# Reading the interface between a minibinder and a putative pre-16S rRNA nuclease

The starting design was a 63-residue, three-helix minibinder set against a putative pre-16S rRNA nuclease from an unclassified member of candidate division Zixibacteria. All structures and outcomes here were predicted by computation, and real binding may differ.

Target sequence: MAEKVYLGIDYGERRIGLAKSDPTGLIASAYKTIAVKSLNAALREIAEDIAKWQVAGVVVGYPVAEDGGNFGERCLMVDDFIQRLRKYYQGPVYKIDERFSSAEAEQTLHLFHKKIRQDKGRVDRIAAAIILQRFLDERKDK

Starting binder: DFIEEIEEILSSIDFRDANYAIILLVLRDAVEAYLEDNPDDPEARRLLERLRERMREYRERNR

The predicted pose of the binder on its target:
């Protein structure tokens, strides 16, 4: 009966998108968006969700350069976020290459959401779901 | 028409397509968002059920 839930994170300075996997660990769903007023407050909220869902692993989007190197200030911000998260969470953290994934997600969402009401929070939590789904797809292939 | 666009996409993809699960989750979110503003649309509710069935089939195939 032990089910494993993974938490997907699309980190941003202003908003953090969150996604959760279902109990089978095969399908991701957008979960919520945290408006960042302070990083410490956002980290505490994430830590509460980790405990609430007994999260087995955290999956974070990581903007890798096309040649495989780290990509500028955004990579540094994500690394800092992960390091600060370690104060509250000692379990696995996985980085998922999001080259082209965030742009693809935004394009796909814009094509469909033109006909529905959208806010940037929805885009963020869908991006987190895409990041998490990619992780889940990679795991089943191994 | 929104519903017709989603139905056309669903008819054109299957489990063999790259990013199949990602496409399904995006479509599900879009239909769910539409239903927030149009809760009594029976076509959208049927479409959501079709999406959920495709997702169940995906889970079973990748079990």
């Amino acid at each position: 009966m032990a089910e494993k839930v993974y938490l997907g994170i699309d980190y941003g300075e202003r908003r953090i998108g969150l996604a959760k996997s279902d109990p089978t660990g095969l399908i991701a769903s957008a979960y919520k968006t945290i408006a960042v007023k302070s990083l410490n407050a956002a980290l505490r909220e994430i830590a509460e969700d980790i405990a609430k869902w007994q999260v087995a692993g955290v999956v974070v989007g990581y903007p890798v350069a096309e040649d495989g190197g780290n990509f500028g200030e955004r990579c540094l911000m994500v690394d800092d976020f992960i390091q600060r998260l370690r104060k509250y969470y000692q379990g696995p953290v996985y980085k998922i290459d999001e080259r082209f994934s965030s742009a693809e997600a935004e394009q796909t969402l814009h094509l469909f959401h033109k006909k529905i009401r959208q806010d940037k929070g929805r885009v963020d939590r869908i991006a987190a779901a895409i990041i998490l789904q990619r992780f889940l797809d990679e795991r089943k292939d191994k | 028409d929104f519903i017709e666009e989603i139905e056309e996409i669903l008819s054109s993809i299957d489990f063999r397509d790259a990013n199949y699960a990602i496409i399904l989750l995006v479509l599900r979110d879009a239909v769910e968002a539409y239903l927030e503003d149009n809760p009594d649309d029976p076509e959208a509710r049927r479409l959501l059920e079709r999406l959920r069935e495709r997702m169940r089939e995906y889970r079973e195939r990748n079990r």

The binder's helix 2 lay against the target's helices, with Ile22, Leu25 and Val26 packing on a surface formed by target Thr108, Ala129, Ile130 and Gln133. Further along, binder Asp29 and Glu36 formed salt bridges with target Arg122. Helix 1 reached target Lys115 and Ile116, while helix 3 met target Asp22, Ile27, Asp137 and Lys140. Each mutant was made from, and compared with, the best design so far, called the template.

## 1. E5Y and A33L

Following E5Y and A33L, the binder was predicted to bind less tightly, and the template was kept. Binder Glu5, in helix 1, had formed a salt bridge with target Lys115, and binder Ala33, in helix 2, had packed on target Ile116. The mutant could not be placed reliably, so its contacts were unknown and neither substitution could be singled out.

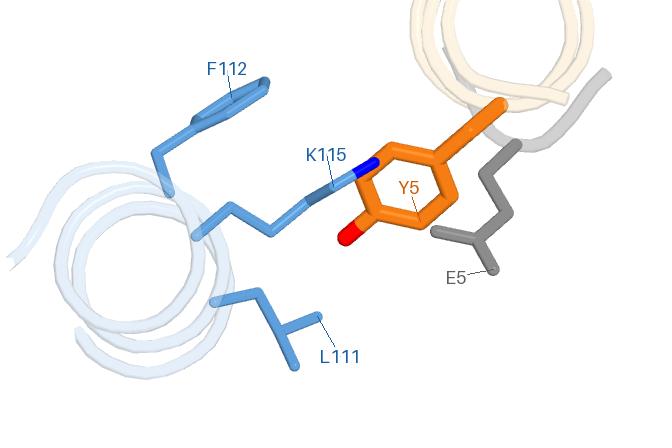
E5Y near target Leu111, Phe112 and Lys115, with the old side chain gray, the new one orange and target residues blue. These views use one predicted model apiece and draw its polar contacts as dashes; the description keeps to bonds found in a majority of the models.

## 2. R59P

The R59P mutant looked like a worse binder than the template in the prediction, and was dropped. Binder Arg59, in helix 3, had paired with target Asp22 and packed on target Ile27. No dependable binding position emerged for the mutant. Proline cannot form that salt bridge or donate a backbone hydrogen bond, so it probably both removed contacts and disturbed the helix.

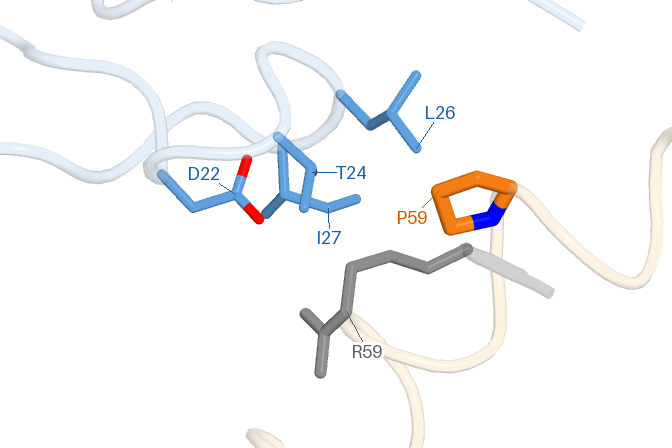
R59P with target Asp22, Thr24, Leu26 and Ile27.

## 3. N19E, D29Q and A30N

With N19E, D29Q and A30N, the predicted affinity fell sharply, leaving the template in place. The binder's loop residue Asn19 had made no lasting contact. In its helix 2, Asp29 had engaged target Arg122 and Ile126, and Ala30 had grazed target Phe112 and Ile116. A polar asparagine may have suited those hydrophobic neighbors poorly, but with three changes and an uncertain placement, the cause stayed open.

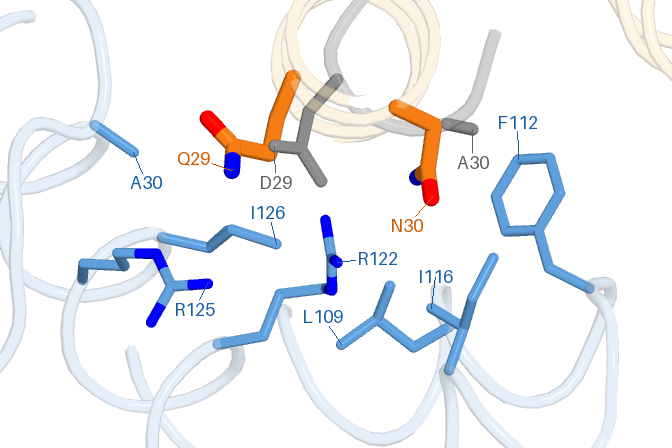
D29Q and A30N with target Phe112, Ile116, Arg122 and Ile126.

## 4. A21H and V26S

The modelled interaction of the A21H, V26S mutant lost strength against the template, which was retained. In the binder's helix 2, Ala21 had rested on target Gln133, and Val26 on target Thr108 and Ile130. The mutant found no well-defined position. Serine may have given up useful hydrophobic packing, or histidine may have crowded a space that had held a methyl group.

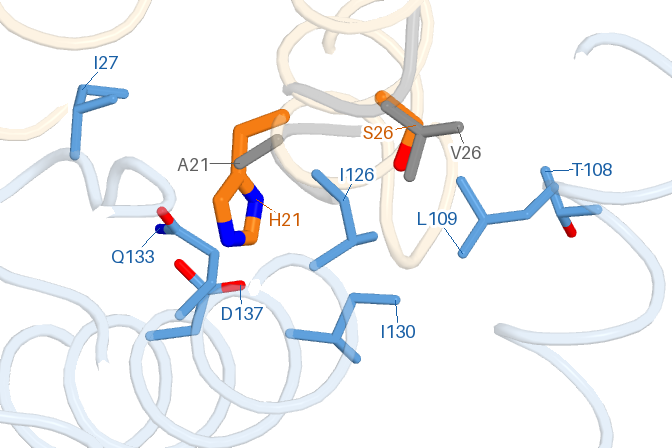
V26S and A21H, laid onto the earlier design's pose, with target Thr108, Ile130 and Gln133.

## 5. E5D and I22M

Carrying E5D and I22M, the predicted complex appeared about as stable as the template's, and neither substitution was adopted. The shorter binder Asp5 only brushed target Lys115, losing the salt bridge. Binder Met22 kept contact with target Ile130 and exchanged Gln133 for target Phe100 and Arg134. The bridge from binder Asp37 to target Arg117 also disappeared. New hydrophobic packing may have offset the lost charge pairs.

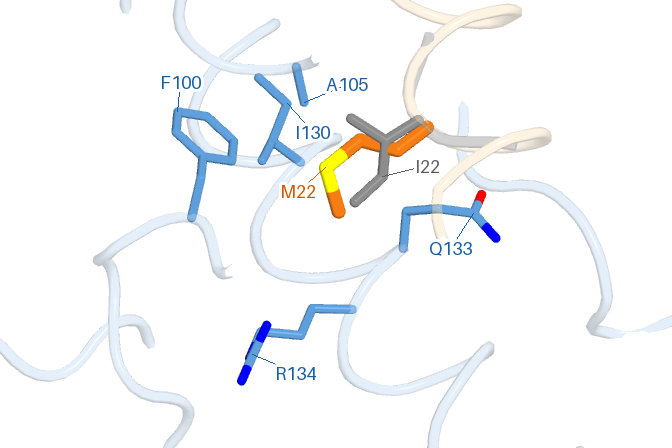
I22M with target Phe100, Ile130, Gln133 and Arg134.

## 6. N19D and R59H

Following N19D and R59H, the binder was expected to bind more tightly, and this mutant became the template. Where Asn19 had held nothing steadily, binder Asp19 hydrogen-bonded to the backbone of target Ser101 and Ser102 and to the Ser101 side chain, and packed on target Ala105. A carboxylate is well suited to accepting bonds from backbone amides.

Binder His59 replaced the salt bridge with hydrogen bonds to target Asp22 and Thr24, and packed on target Leu26 and Ile27. Binder Ile23 and Val26 gained packing on target Thr108 and Phe112, respectively, while the bridge to target Arg117 was lost. Either substitution, or both, could have supplied the gain.

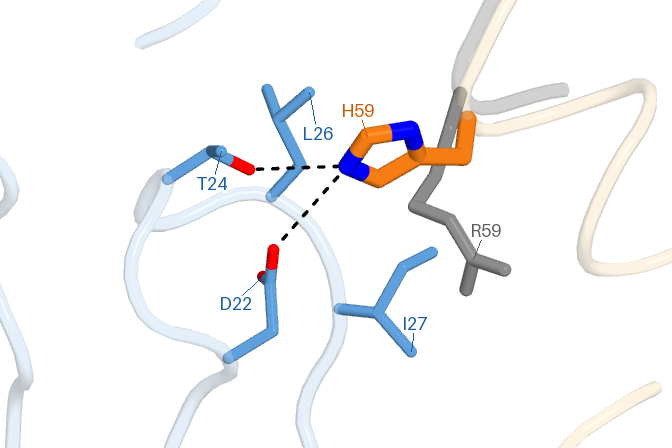
R59H with target Asp22, Thr24, Leu26 and Ile27.

## 7. Y58S

The Y58S mutant looked like a far worse binder in the model, and was discarded. Binder Tyr58, in helix 3, had packed on target Ile27 and hydrogen-bonded to target Asp137 and Lys140. The mutant's placement was unreliable. Serine retains a hydroxyl, but probably had neither the reach for those bonds nor the surface to replace the ring.

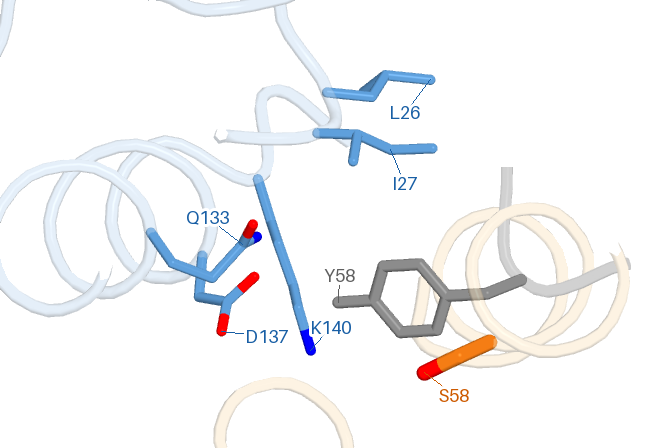
Y58S with target Ile27, Asp137 and Lys140.

## 8. D17N

With D17N, the computed affinity rose, and the mutant became the template. Asp17, in the binder's loop before helix 2, had lacked a stable partner, whereas Asn17 hydrogen-bonded to target Glu104. Binder Phe2 also gained packing on target Leu111. Exchanging a carboxylate for an amide likely relieved repulsion from the glutamate while providing a hydrogen-bond donor.

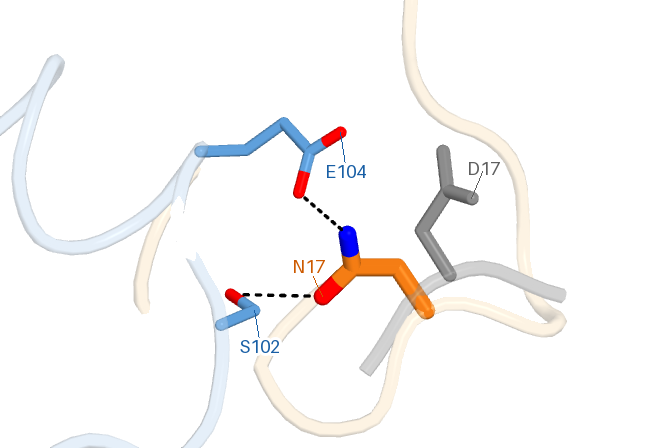
D17N with target Ser102 and Glu104.

## 9. E5R and L25F

The predicted interaction of the E5R, L25F mutant lost much of the template's strength, and both substitutions were dropped. Binder Glu5 had by now packed on target Leu111, and binder Leu25, in helix 2, on target Ala129 and Gln133. The mutant did not settle convincingly on the target. Arginine may have been repelled by nearby target lysines, or phenylalanine may have been too bulky.

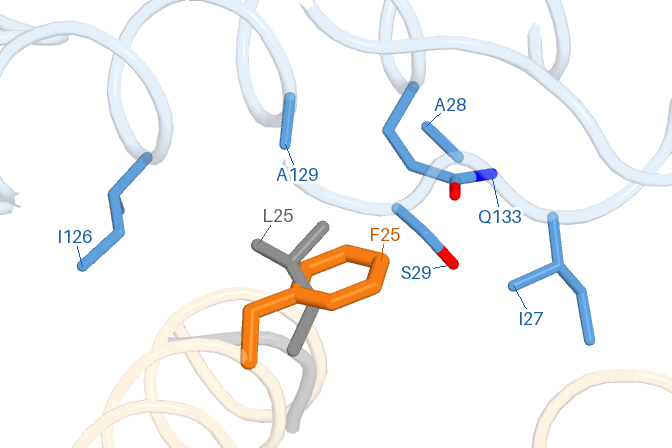
L25F with target Ile126, Ala129 and Gln133.

## 10. D29N, A30V and R63Q

Carrying D29N, A30V and R63Q, the modelled complex appeared more stable, giving a new template. Binder Asn29 lost the salt bridge to target Arg122 but stayed on target Ile126. Binder Val30 packed on target Phe112 and Lys115, where alanine had only skimmed Phe112. The binder's terminal Gln63, like the arginine before it, scarcely met target Leu26.

Binder Ile22 gained target Phe100, while binder Phe2 and Leu25 lost target Leu111 and Gln133, respectively. Fuller hydrophobic packing by valine was a plausible, though not isolated, cause. Losing the bridge at position 29 now seemed an insufficient explanation for mutant 3.

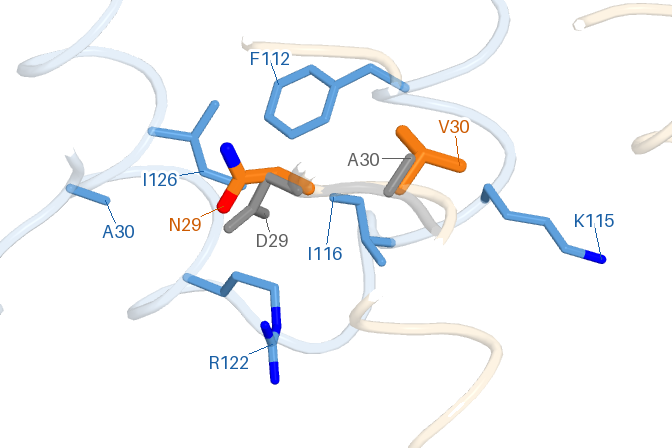
D29N and A30V with target Phe112, Lys115, Arg122 and Ile126.

## 11. E5Y

Following E5Y alone, the binder was predicted to bind about as tightly as the template, which stayed unchanged. Binder Tyr5 kept glutamate's packing on target Leu111 but lost its salt bridge, by then with target Lys114. Binder Phe2 and Val30 gained contact with that leucine, while binder Met55 left target Ile27. These changes apparently balanced. This cast suspicion on A33L in mutant 1, although the templates differed.

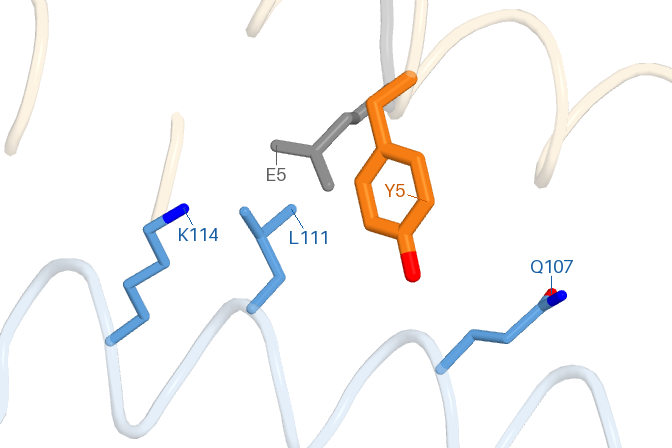
E5Y with target Gln107, Leu111 and Lys114.

## 12. I23P

The I23P mutant looked like a much poorer binder in the prediction, and was set aside. Binder Ile23, early in helix 2, had packed on target Glu104, Ala105 and Thr108. No trustworthy arrangement was found for the mutant. Proline probably removed much of this packing and may have distorted the binder's main contact helix.

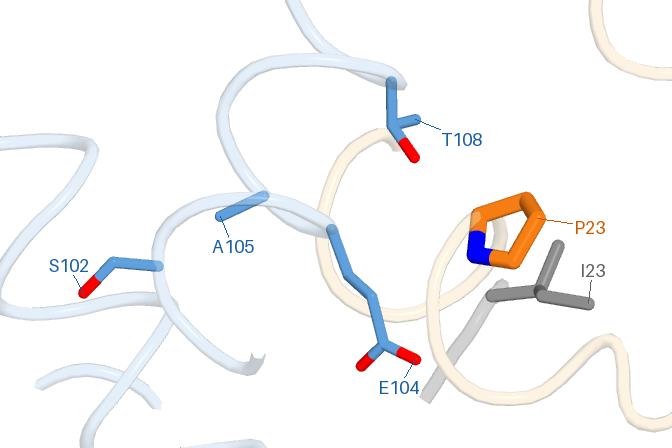
I23P with target Glu104, Ala105 and Thr108.

## 13. I22A and N62G

With I22A and N62G, the predicted affinity fell steeply, and the template was kept. Binder Ile22 had nestled among target Phe100, Ile130, Gln133 and Arg134; alanine made only glancing contacts. Binder Asn62, in helix 3, had packed on target Leu26 and Lys140 and hydrogen-bonded to the lysine; glycine hardly reached either. Binder Met55 also lost target Ile27. Both truncations probably left gaps, though their costs could not be separated.

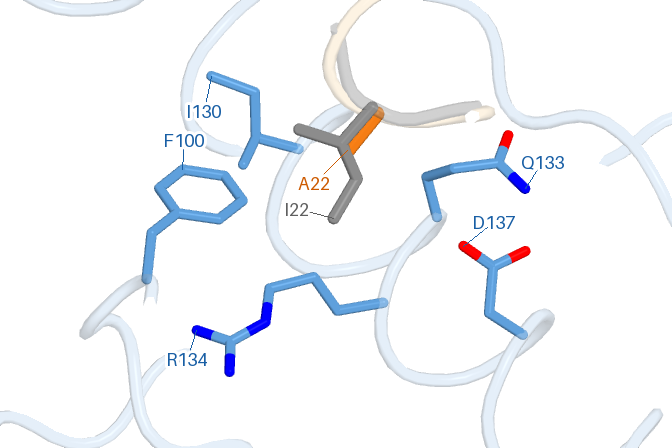
I22A with target Phe100, Ile130, Gln133 and Arg134.

## 14. L25F

The computed interaction of the L25F mutant was far weaker than the template's, and it was not carried forward. Binder Phe25 packed on target Ala129 and Ile130, just as leucine had. However, binder Ile6, Ala21 and Ile22 lost their contacts with target Leu111, Gln133 and Ile130, respectively. The larger ring seemingly kept the binder from seating closely, which could also have accounted for mutant 9.

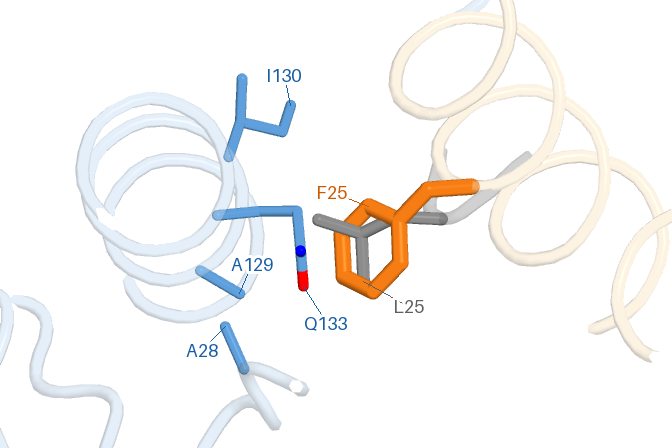
L25F with target Ala129, Ile130 and Gln133.

## 15. I6W, I13Y and I22H

Carrying I6W, I13Y and I22H, the predicted complex appeared far less stable, so the template stood. The binder's Ile6, in helix 1, had packed on target Leu111, its loop residue Ile13 on target Glu104, and its Ile22 in the site around target Phe100 and Ile130. The mutant's position was unresolved. Any of the rings might have fitted poorly, and histidine brought polarity to a site where methionine had seemed acceptable.

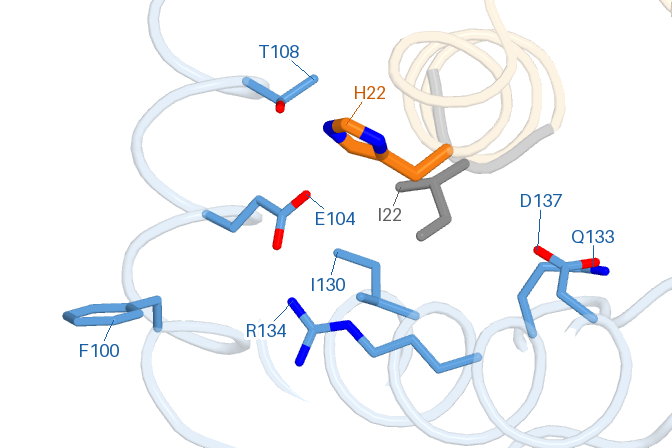
I22H with target Phe100, Ile130, Gln133 and Arg134.

## 16. I6V and A33F

Following I6V and A33F, the binder was expected to bind more tightly, and the mutant became the template. Binder Val6 retained only marginal contact with target Leu111. Binder Phe33 packed on target Ile116 as well as Arg122, which alanine had already met. A flat ring can lie against both an aliphatic side chain and an arginine, making A33F the likelier contributor, though it was not tested alone. Bulk at position 33 was thus no simple explanation for mutant 1.

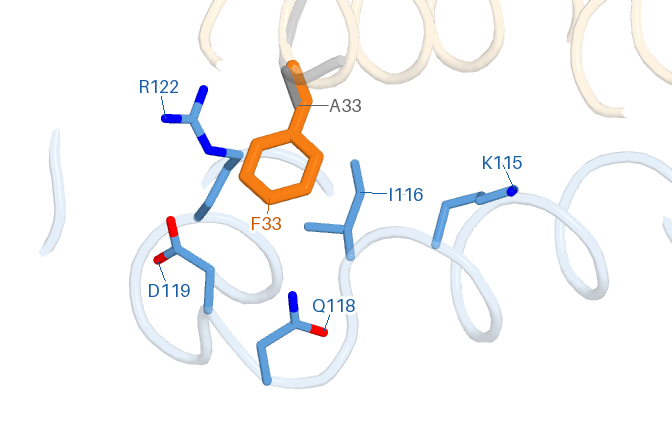
A33F with target Lys115, Ile116 and Arg122.

## 17. D19E

The D19E mutant looked like neither a better nor a worse binder in the model, so aspartate stayed. Binder Glu19 preserved the packing on target Phe100 and Ala105 and the hydrogen bonds to the target's serine loop. It added a bond to the target Ser101 side chain and a salt bridge with target Arg134. The contacts did not explain why these additions brought no gain, but either acid appeared to serve.

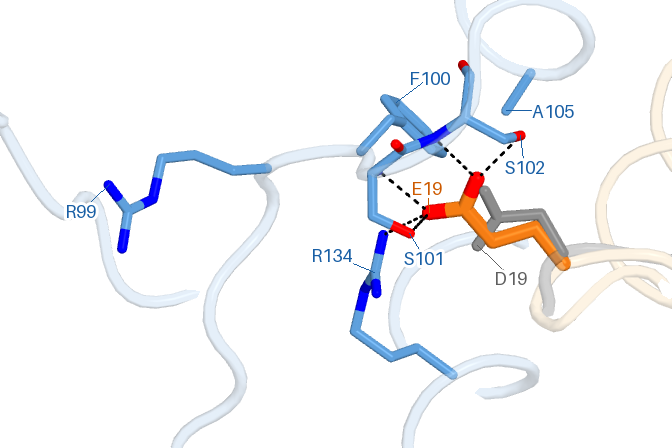
D19E with target Phe100, Ser101, Ser102 and Arg134.

## 18. V26I and D37R

With V26I and D37R, the computed affinity fell sharply, and the template was retained. Binder Ile26 still packed on target Thr108 and Ile130 but lost valine's contact with target Phe112. Neither residue at binder position 37, in helix 2, held the target steadily. Binder Leu25 gained target Ala28, while binder Asp19 lost target Phe100 and binder His59 lost its bond to target Asp22. Isoleucine may have shifted the helix, or arginine may have been unwelcome near the target's basic residues.

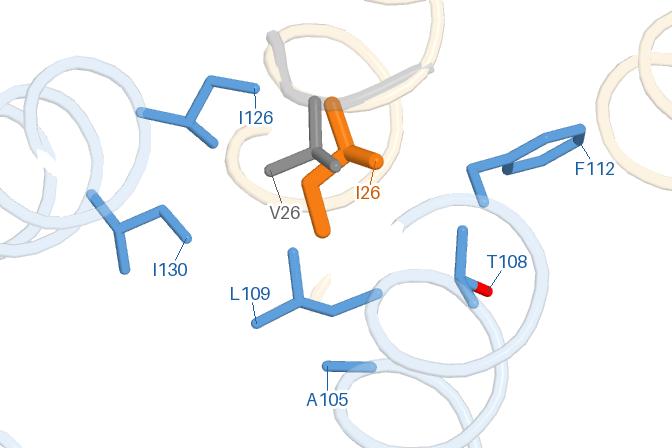
V26I with target Thr108, Phe112 and Ile130.

## What this target wants from a binder

The best design was mutant 16, which carried I6V, D17N, N19D, D29N, A30V, A33F, R59H and R63Q. Its interface was modelled with confidence, and it was predicted to bind far better than the starting design.

Final binder: DFIEEVEEILSSIDFRNADYAIILLVLRNVVEFYLEDNPDDPEARRLLERLRERMREYHERNQ

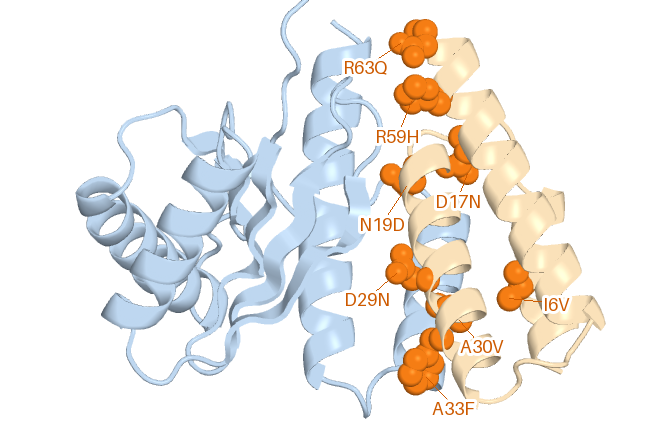
The final complex, with the target pale blue, the binder pale orange and side chains that differ from the start as orange spheres.

The predictions favored a closely fitted hydrophobic face on the binder's helix 2: isoleucine or perhaps methionine at 22, isoleucine at 23, leucine at 25, valine at 26 and 30, and phenylalanine at 33. Together these covered target Phe100, Thr108, Phe112, Ile116, Ala129 and Ile130.

Around that face, they favored an amide at binder position 17 for target Glu104 and an acid at 19 for the backbone of target Ser101 and Ser102. On helix 3, they favored Tyr58 and His59, which combined packing on target Ile27 with hydrogen bonds. Binder position 5 was tolerant, and the salt bridge from position 29 appeared dispensable.

The changes most clearly disfavored were proline at binder positions 23 and 59, phenylalanine at 25 and serine at 58. Alanine or histidine at 22, and serine or isoleucine at 26, also occurred in mutants predicted to be weaker, but those warnings, like the preferences at 19, 30, 33 and 59, rested on substitutions made in combination.